Target, a carboxypeptidase regulatory-like domain-containing protein from Blastopirellula: MPKTNFTNRKPLCSAARSSLWVCGLLAFAGCGGSTYDVAPVKGQVTLDGEPIPQTSVMFLPDSGRPAVAITDEQGNYELAYTRDSRGAPPGIYRVEISTAALLSFPKPSDEKFPARYNTETELVYEVKDEINLIDFHLQKK

Starting binder, a nanobody: DVQLQASGGGSVQAGGSLRLSCVASQNIFSDAASGWYRQVPGSQRERVALIYFFFIRYAGSVEGRFTISRDNAKNSIYLQMNNLKPEDSAVYYCRATYDGDYWGQGTQVTVSS

Backbone model:
Amino acid sequence: MPKTNFTNRKPLCSAARSSLWVCGLLAFAGCGGSTYDVAPVKGQVTLDGEPIPQTSVMFLPDSGRPAVAITDEQGNYELAYTRDSRGAPPGIYRVEISTAALLSFPKPSDEKFPARYNTETELVYEVKDEINLIDFHLQKK
Amino acid sequence: DVQLQASGGGSVQAGGSLRLSCVASQNIFSDAASGWYRQVPGSQRERVALIYFFFIRYAGSVEGRFTISRDNAKNSIYLQMNNLKPEDSAVYYCRATYDGDYWGQGTQVTVSS
Repeated sequence: MPKTNFTNRKPLCSAARSSLWVCGLLAFAGCGGSTYDVAPVKGQVTLDGEPIPQTSVMFLPDSGRPAVAITDEQGNYELAYTRDSRGAPPGIYRVEISTAALLSFPKPSDEKFPARYNTETELVYEVKDEINLIDFHLQKK
Repeated sequence: DVQLQASGGGSVQAGGSLRLSCVASQNIFSDAASGWYRQVPGSQRERVALIYFFFIRYAGSVEGRFTISRDNAKNSIYLQMNNLKPEDSAVYYCRATYDGDYWGQGTQVTVSS
């Protein structure tokens, strides 16, 4: 465990940049925002090479809170963990990819993705303690 | 410490309807990944429905027949089960994952042919 140096966070702390020798400098934790240790996860979903908007991406851990996203018009996504926290904790995830549904009574007749990507998902990915760029280049068949 | 209380189970004939309710002791459902699971003796619990933010997922076997909903003012989630089949007979559990992983006690659903 490196000591005391892990806290060189900047925001309020532009002064930390200029005061290198200040002994007794108290560690300043982040100024708010996330209460979770998450790593960013971003990428694109394609199906047979075509970026697919309005696609739900769900990272499911063995236990704990899932991380979720909906792809934009270019098929790009960024996971959300809470309302205020983006990403997912490092770990191993099963991933479910399906046509997005909001609050739904509709039948699944509009599902674009095979079951092996959602209800019977075979997708397993690791989220590392870094920025994760994870693309899903999926095939209908 | 969050407690979940599930209710609304019972016996119905095939084609009937039931509505399950799950009440939390604290206001967690606005932020929790929440849902309903079911278990037949001798089998693992199966996820039936999930609600998290605006995101909803259903098991394929219940899609179009079951509807999950959330009422944050009442600290509750619900499962409306329509067109019930004998295969839906199980003990149903609600679950919420927030700062921990919480389960309600089960409520029995029995669908007779």

The site spans target strands carrying S56, M58, V68, I70, E96 and S98, and loops carrying S63 to P66, A80 to R83 and A101 to L103. The nanobody meets it mainly through CDR2, helped by CDR1, CDR3 and the framework. Numbering runs sequentially along each chain, without an antibody scheme. All structures and outcomes here are a model's predictions, unverified by experiment.

## Position 54

Problem: Is the F54Y variant better than, worse than or tied with the starting design?

Solution: A predicted tie. In CDR2, F54 only grazes target A101 to L103. Tyrosine packs against target I70 and forms a backbone hydrogen bond with L103, but these bring no clear advantage, so F54 stays.

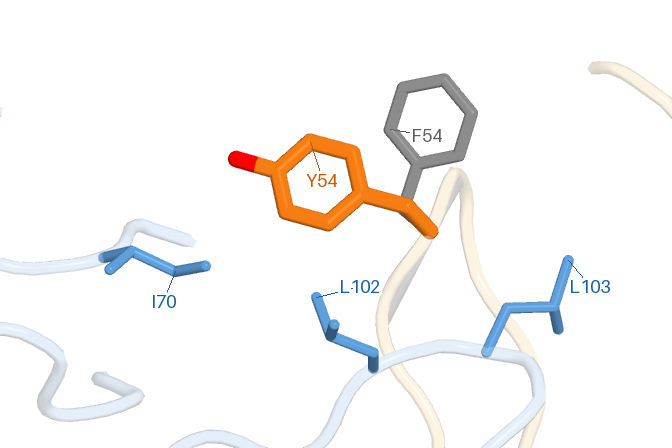
F54Y beside target I70, L102 and L103, with the old side chain gray, the new one orange and target residues blue. Dashes in these pictures mark polar contacts in a single prediction; the text follows the consensus of the predictions, so the two can differ.

## Positions 30 and 33

Problem: Are S30Q and A33I together likely to hurt the interaction?

Solution: Yes, probably severely. In CDR1, S30 makes a backbone hydrogen bond to target R83, and A33 rests on target P66. The variant has no reliable modelled placement. Branched isoleucine may crowd the proline, but neither change can be blamed alone, and both are dropped.

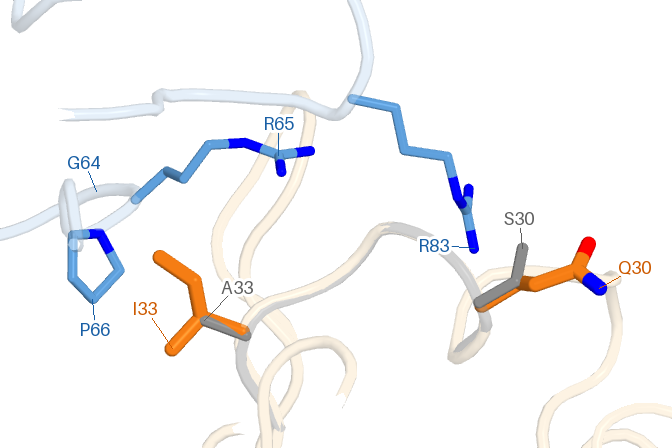
S30Q and A33I, overlaid on the earlier design's pose, near target P66 and R83.

## Position 97

Problem: Would the T97S variant outcompete the best design so far?

Solution: Yes, it is predicted to. In CDR3, T97 lies against target G64 and R65. Serine keeps only the G64 contact, while binder D101 now touches target S63 and hydrogen-bonds to the G64 backbone. Removing a methyl group may let CDR3 settle closer. T97S is kept.

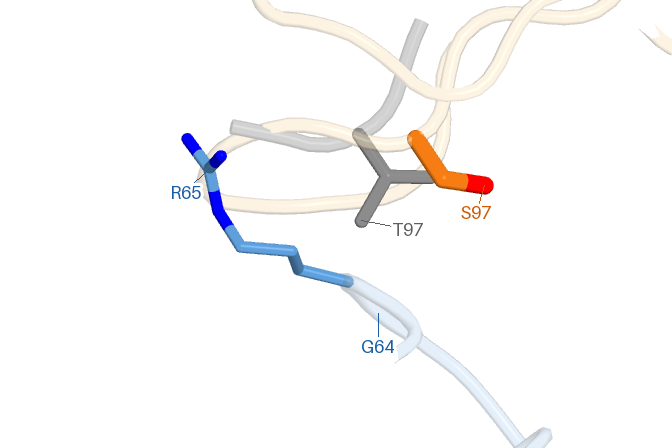
T97S beside target G64 and R65.

## Positions 53 and 98

Problem: Is the variant with F53W and Y98L better, worse or tied?

Solution: Better, in the model. In CDR2, F53 covers target V68 and T82, and tryptophan's larger ring also reaches A80 and Y81. In CDR3, Y98 merely brushes target R65, whereas leucine forms a backbone hydrogen bond with it. Binder D31 trades its backbone bond to R65 for a salt bridge, and CDR2 loses backbone bonds to target A101 and L103. The credit cannot be divided, and both changes carry forward.

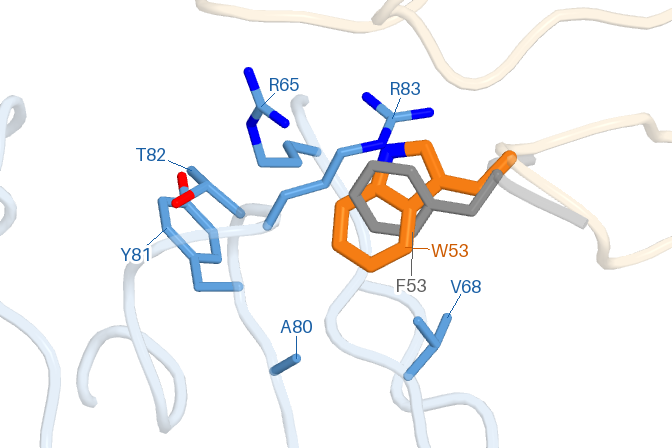
F53W among target V68, A80, Y81, T82 and R83.

## Position 30

Problem: Is S30E likely to weaken the interaction?

Solution: No, it probably stays about the same. Binder S30 now sits at the fringe of target R83, and glutamate comes no closer to pairing with it. Binder D31 loses its salt bridge to target R65 at no evident cost. S30 stays.

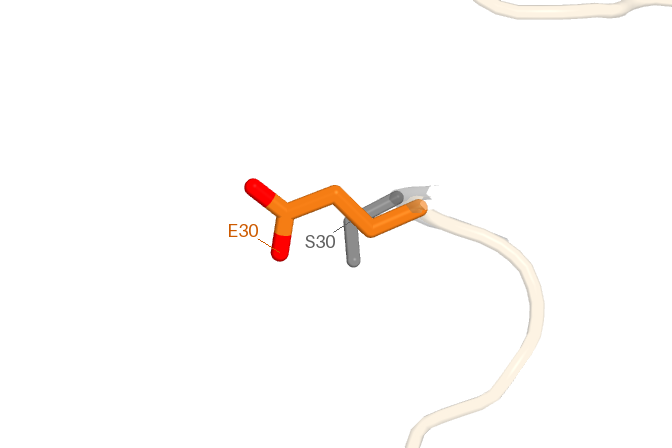
S30E, with no target residue near enough to be drawn.

## Position 57

Problem: Would the R57F variant outcompete the best design so far?

Solution: No, it would plausibly lose. R57, in CDR2, hydrogen-bonds to target S56 and S98, lies against M58 and forms a salt bridge with E96. Phenylalanine touches target E96 and A101 but offers neither charge nor hydrogen-bond donors, which likely suits this polar patch poorly. R57 stays.

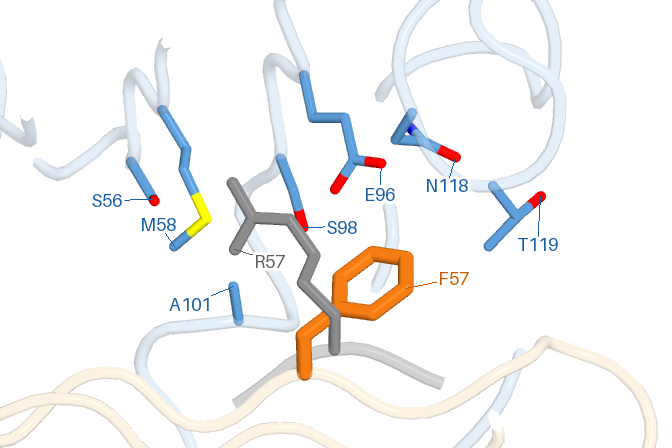
R57F among target S56, M58, E96, S98 and A101.

## Positions 31 and 98

Problem: Do D31A and L98R together make a better design, a worse one or a tie?

Solution: A far worse one, by prediction. Alanine gives up binder D31's salt bridge to target R65, while arginine keeps binder L98's backbone bond to it. That bridge disappears harmlessly with S30E, so its loss alone seems insufficient. Removing an acid while adding a positive charge near R65 may be the trouble. Neither change is kept.

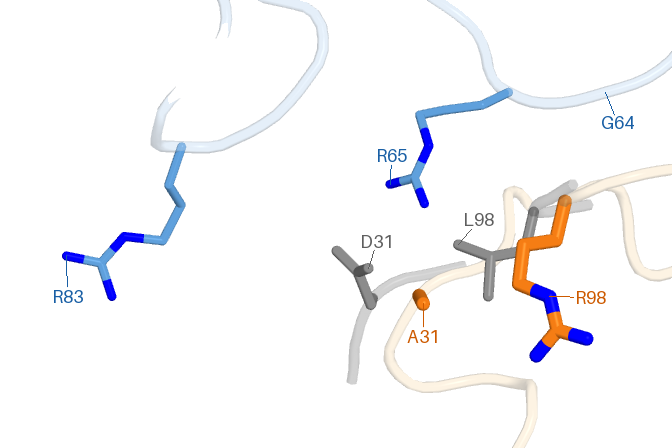
D31A and L98R near target G64, R65 and R83.

## Position 55

Problem: Is F55W likely to hurt the interaction?

Solution: Yes, it likely does. F55, in CDR2, lies across target S56, M58, V68 and I70. Tryptophan hydrogen-bonds to target S56 and extends to A69 and L102, but binder I56 slips off target L103. The bulkier ring may displace its neighbors, though the contacts do not settle this. F55 stays.

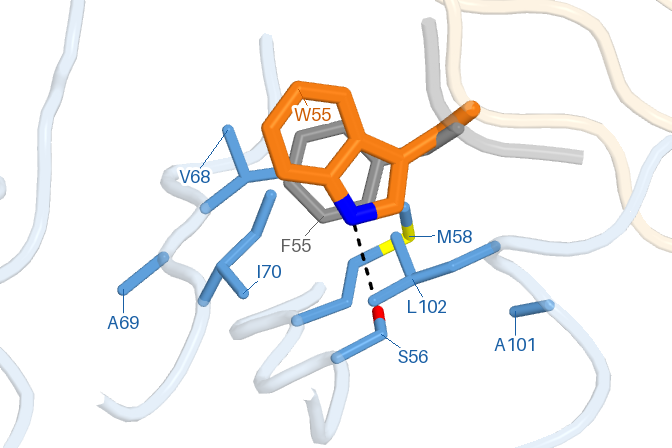
F55W against target S56, M58, V68, A69, I70 and L102.

## Position 57 again

Problem: Would the R57H variant beat the best design so far?

Solution: No, it is expected to lose. Histidine touches target M58 and A101 and hydrogen-bonds to E96, but lacks arginine's salt bridge and its bonds to target S56 and S98. Being shorter and mostly uncharged, it probably cannot span the same patch. R57 stays.

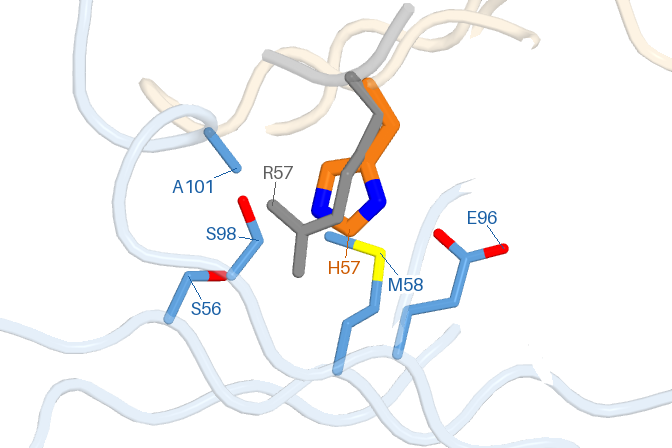
R57H among target S56, M58, E96, S98 and A101.

## Position 54 again

Problem: Is the F54E variant better, worse or tied?

Solution: Better, the model predicts. Binder F54 now packs against target I70 and L103. Glutamate leaves I70 but stays on L103 and forms a backbone hydrogen bond with it. Binder I56 regains its backbone bond to target A101, as does binder S30 to target R83. The new charge has no evident partner, so the benefit may lie in how the loop sits. F54E is kept.

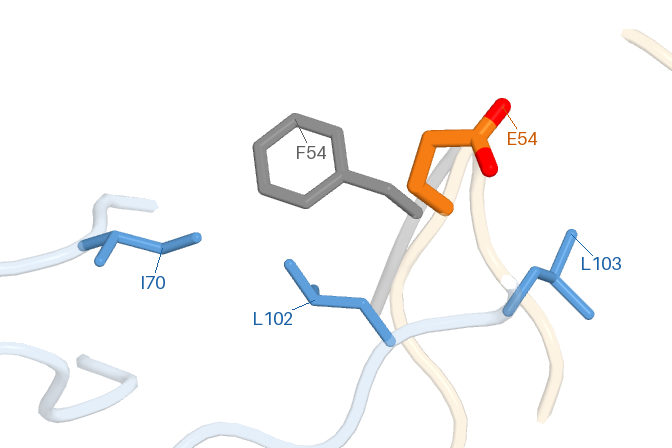
F54E beside target I70, L102 and L103.

## Position 52

Problem: Is Y52Q likely to harm the interaction?

Solution: Yes, the predicted harm is large. Y52, in CDR2, hydrogen-bonds to target R65 and the P66 backbone while packing against P66 and V68. Glutamine retains only the V68 contact, and binder D31 and L98 lose their bonds to R65. The tyrosine seems to hold this region together, and it stays.

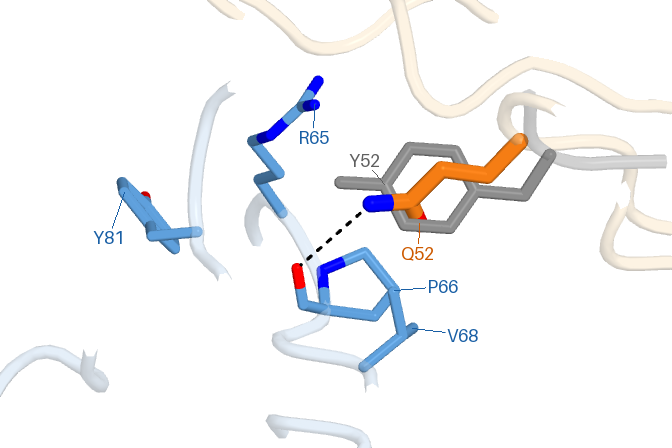
Y52Q near target R65, P66, V68 and Y81.

## Position 52 again

Problem: Would the Y52K variant outcompete the best design so far?

Solution: No, it would plausibly lose. Lysine hydrogen-bonds to the backbone of target P66 and Y81 and touches V68, but forfeits tyrosine's bond to R65 and its packing on P66. As with glutamine, a flexible polar chain seems a poor substitute for the ring. Y52 stays.

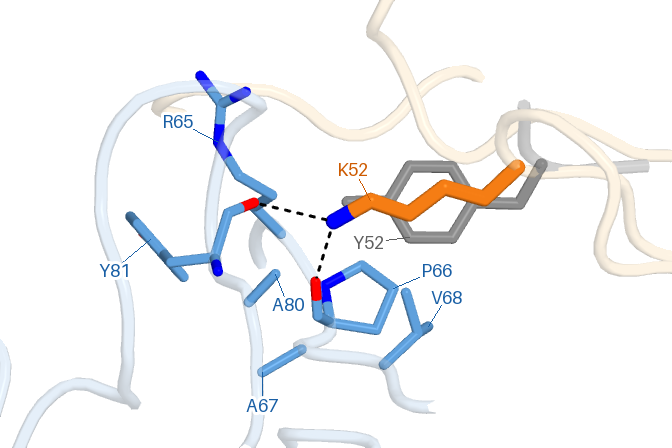
Y52K near target R65, P66, V68 and Y81.

## Position 33

Problem: Does A33S make the design better, make it worse or leave a tie?

Solution: Worse, as modelled. Serine touches target P66 just as alanine does, yet binder E54 and I56 lose their backbone bonds to target L103 and A101. A hydroxyl may be unwelcome against proline's nonpolar ring, though the local contacts show no cause. A33 stays.

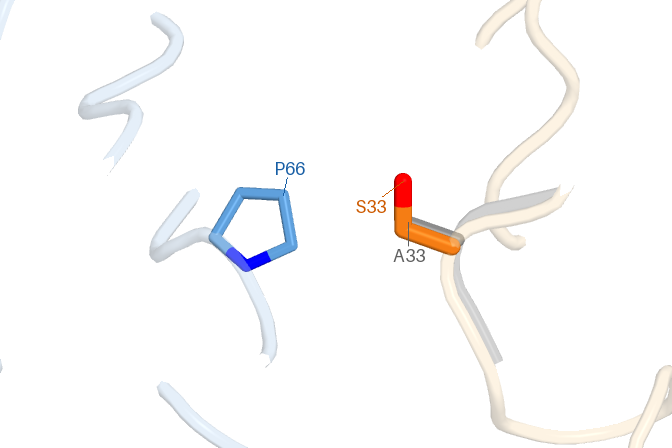
A33S against target P66.

## Another change at position 54

Problem: Is E54I likely to hurt the interaction?

Solution: Yes, probably. Isoleucine still packs against target L103 but lacks glutamate's backbone bond to it, and binder S30 and W53 lose touch with target R83. Branching near the backbone may disturb the loop. That bond cannot be the whole explanation, since tyrosine makes it without gain. E54 stays.

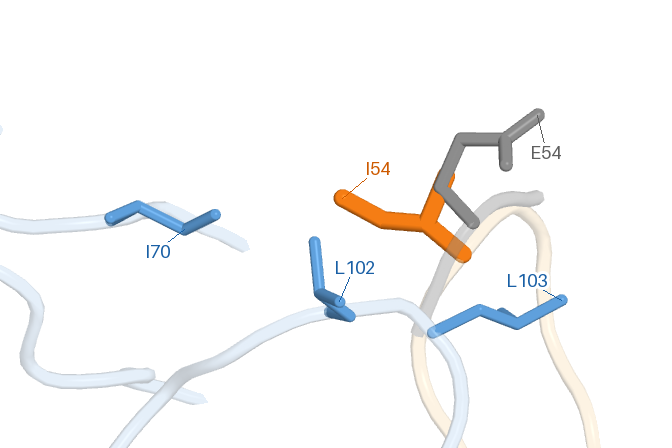
E54I beside target I70, L102 and L103.

## Positions 33 and 58

Problem: Would the variant with A33G and Y58F outcompete the best design so far?

Solution: Plausibly not; they look evenly matched. Glycine largely gives up alanine's contact with target P66, and binder position 58, in CDR2, only skims target T119 with either ring. Binder D31 and Y52 lose their bonds to target R65 without a clear penalty. Neither change is adopted.

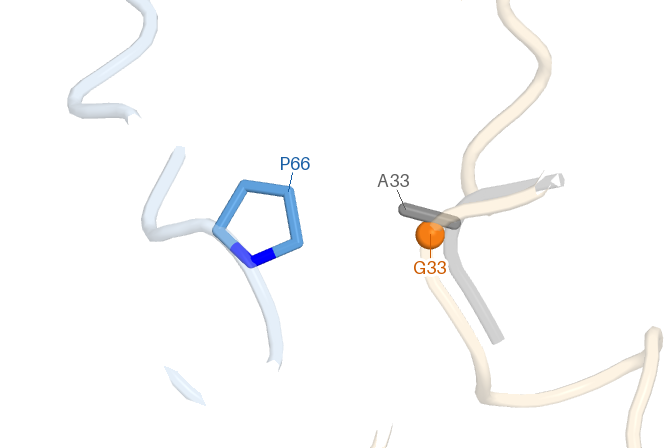
A33G beside target P66.

## Another change at position 57

Problem: Is the R57N variant better, worse or tied?

Solution: Far worse, in the prediction. In the best design so far, binder R57 hydrogen-bonds to target S56 and S98. Asparagine loses those bonds and scarcely reaches target E96 or A101, while binder I51 and E54 loosen their hold on target L103. Polarity without length appears insufficient. R57 stays.

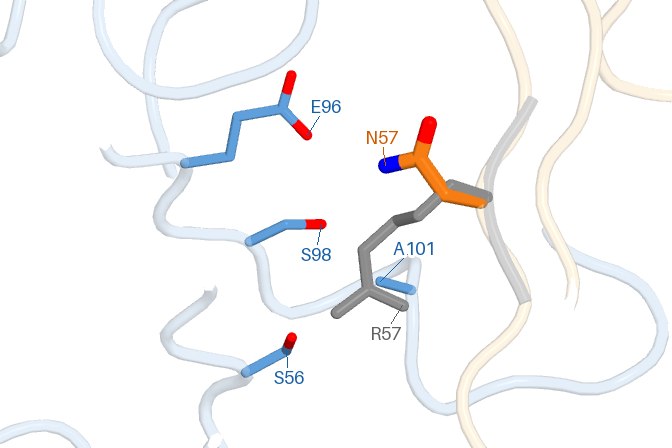
R57N near target S56, E96, S98 and A101.

## The resulting design

The best design overall carries F53W, F54E, T97S and Y98L. It is predicted to be far better than the start, with a confidently modelled interface.

Its sequence: DVQLQASGGGSVQAGGSLRLSCVASQNIFSDAASGWYRQVPGSQRERVALIYWEFIRYAGSVEGRFTISRDNAKNSIYLQMNNLKPEDSAVYYCRASLDGDYWGQGTQVTVSS

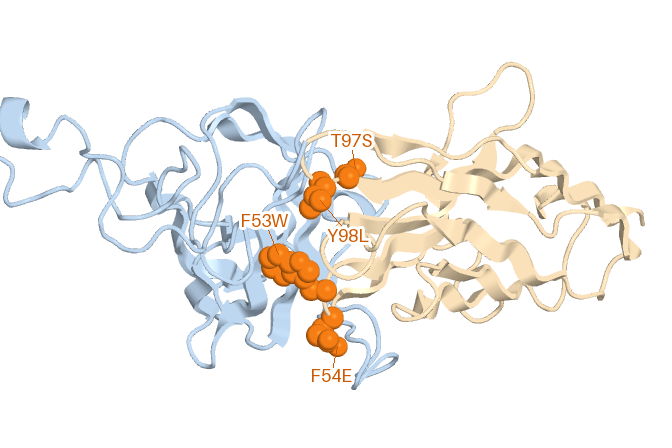
The final complex, with the target pale blue, the binder pale orange and side chains that differ from the start as orange spheres.

## What this target wants

The predictions favor an interface carried by CDR2. Binder Y52 supplies both a ring and a hydroxyl at target R65, P66 and V68, and F55 covers the nonpolar patch of target M58, V68 and I70. Binder R57 provides long polar reach to target S56 and S98, near acidic E96, which pairs with binder framework R47. Binder E54 and I56 hold the target's A101 to L103 loop through backbone bonds and packing.

Around this core, the model prefers a small serine at binder 97, against target G64. It also favors tryptophan at binder 53, over target A80 to R83, together with leucine at binder 98. Alanine suits binder 33, and glycine is tolerated there alongside Y58F.

The predictions argue against glutamine or lysine at binder 52, isoleucine at 54, tryptophan at 55, serine at 33 and shorter or aromatic replacements at 57. They also strongly disfavor S30Q paired with A33I, and D31A paired with L98R.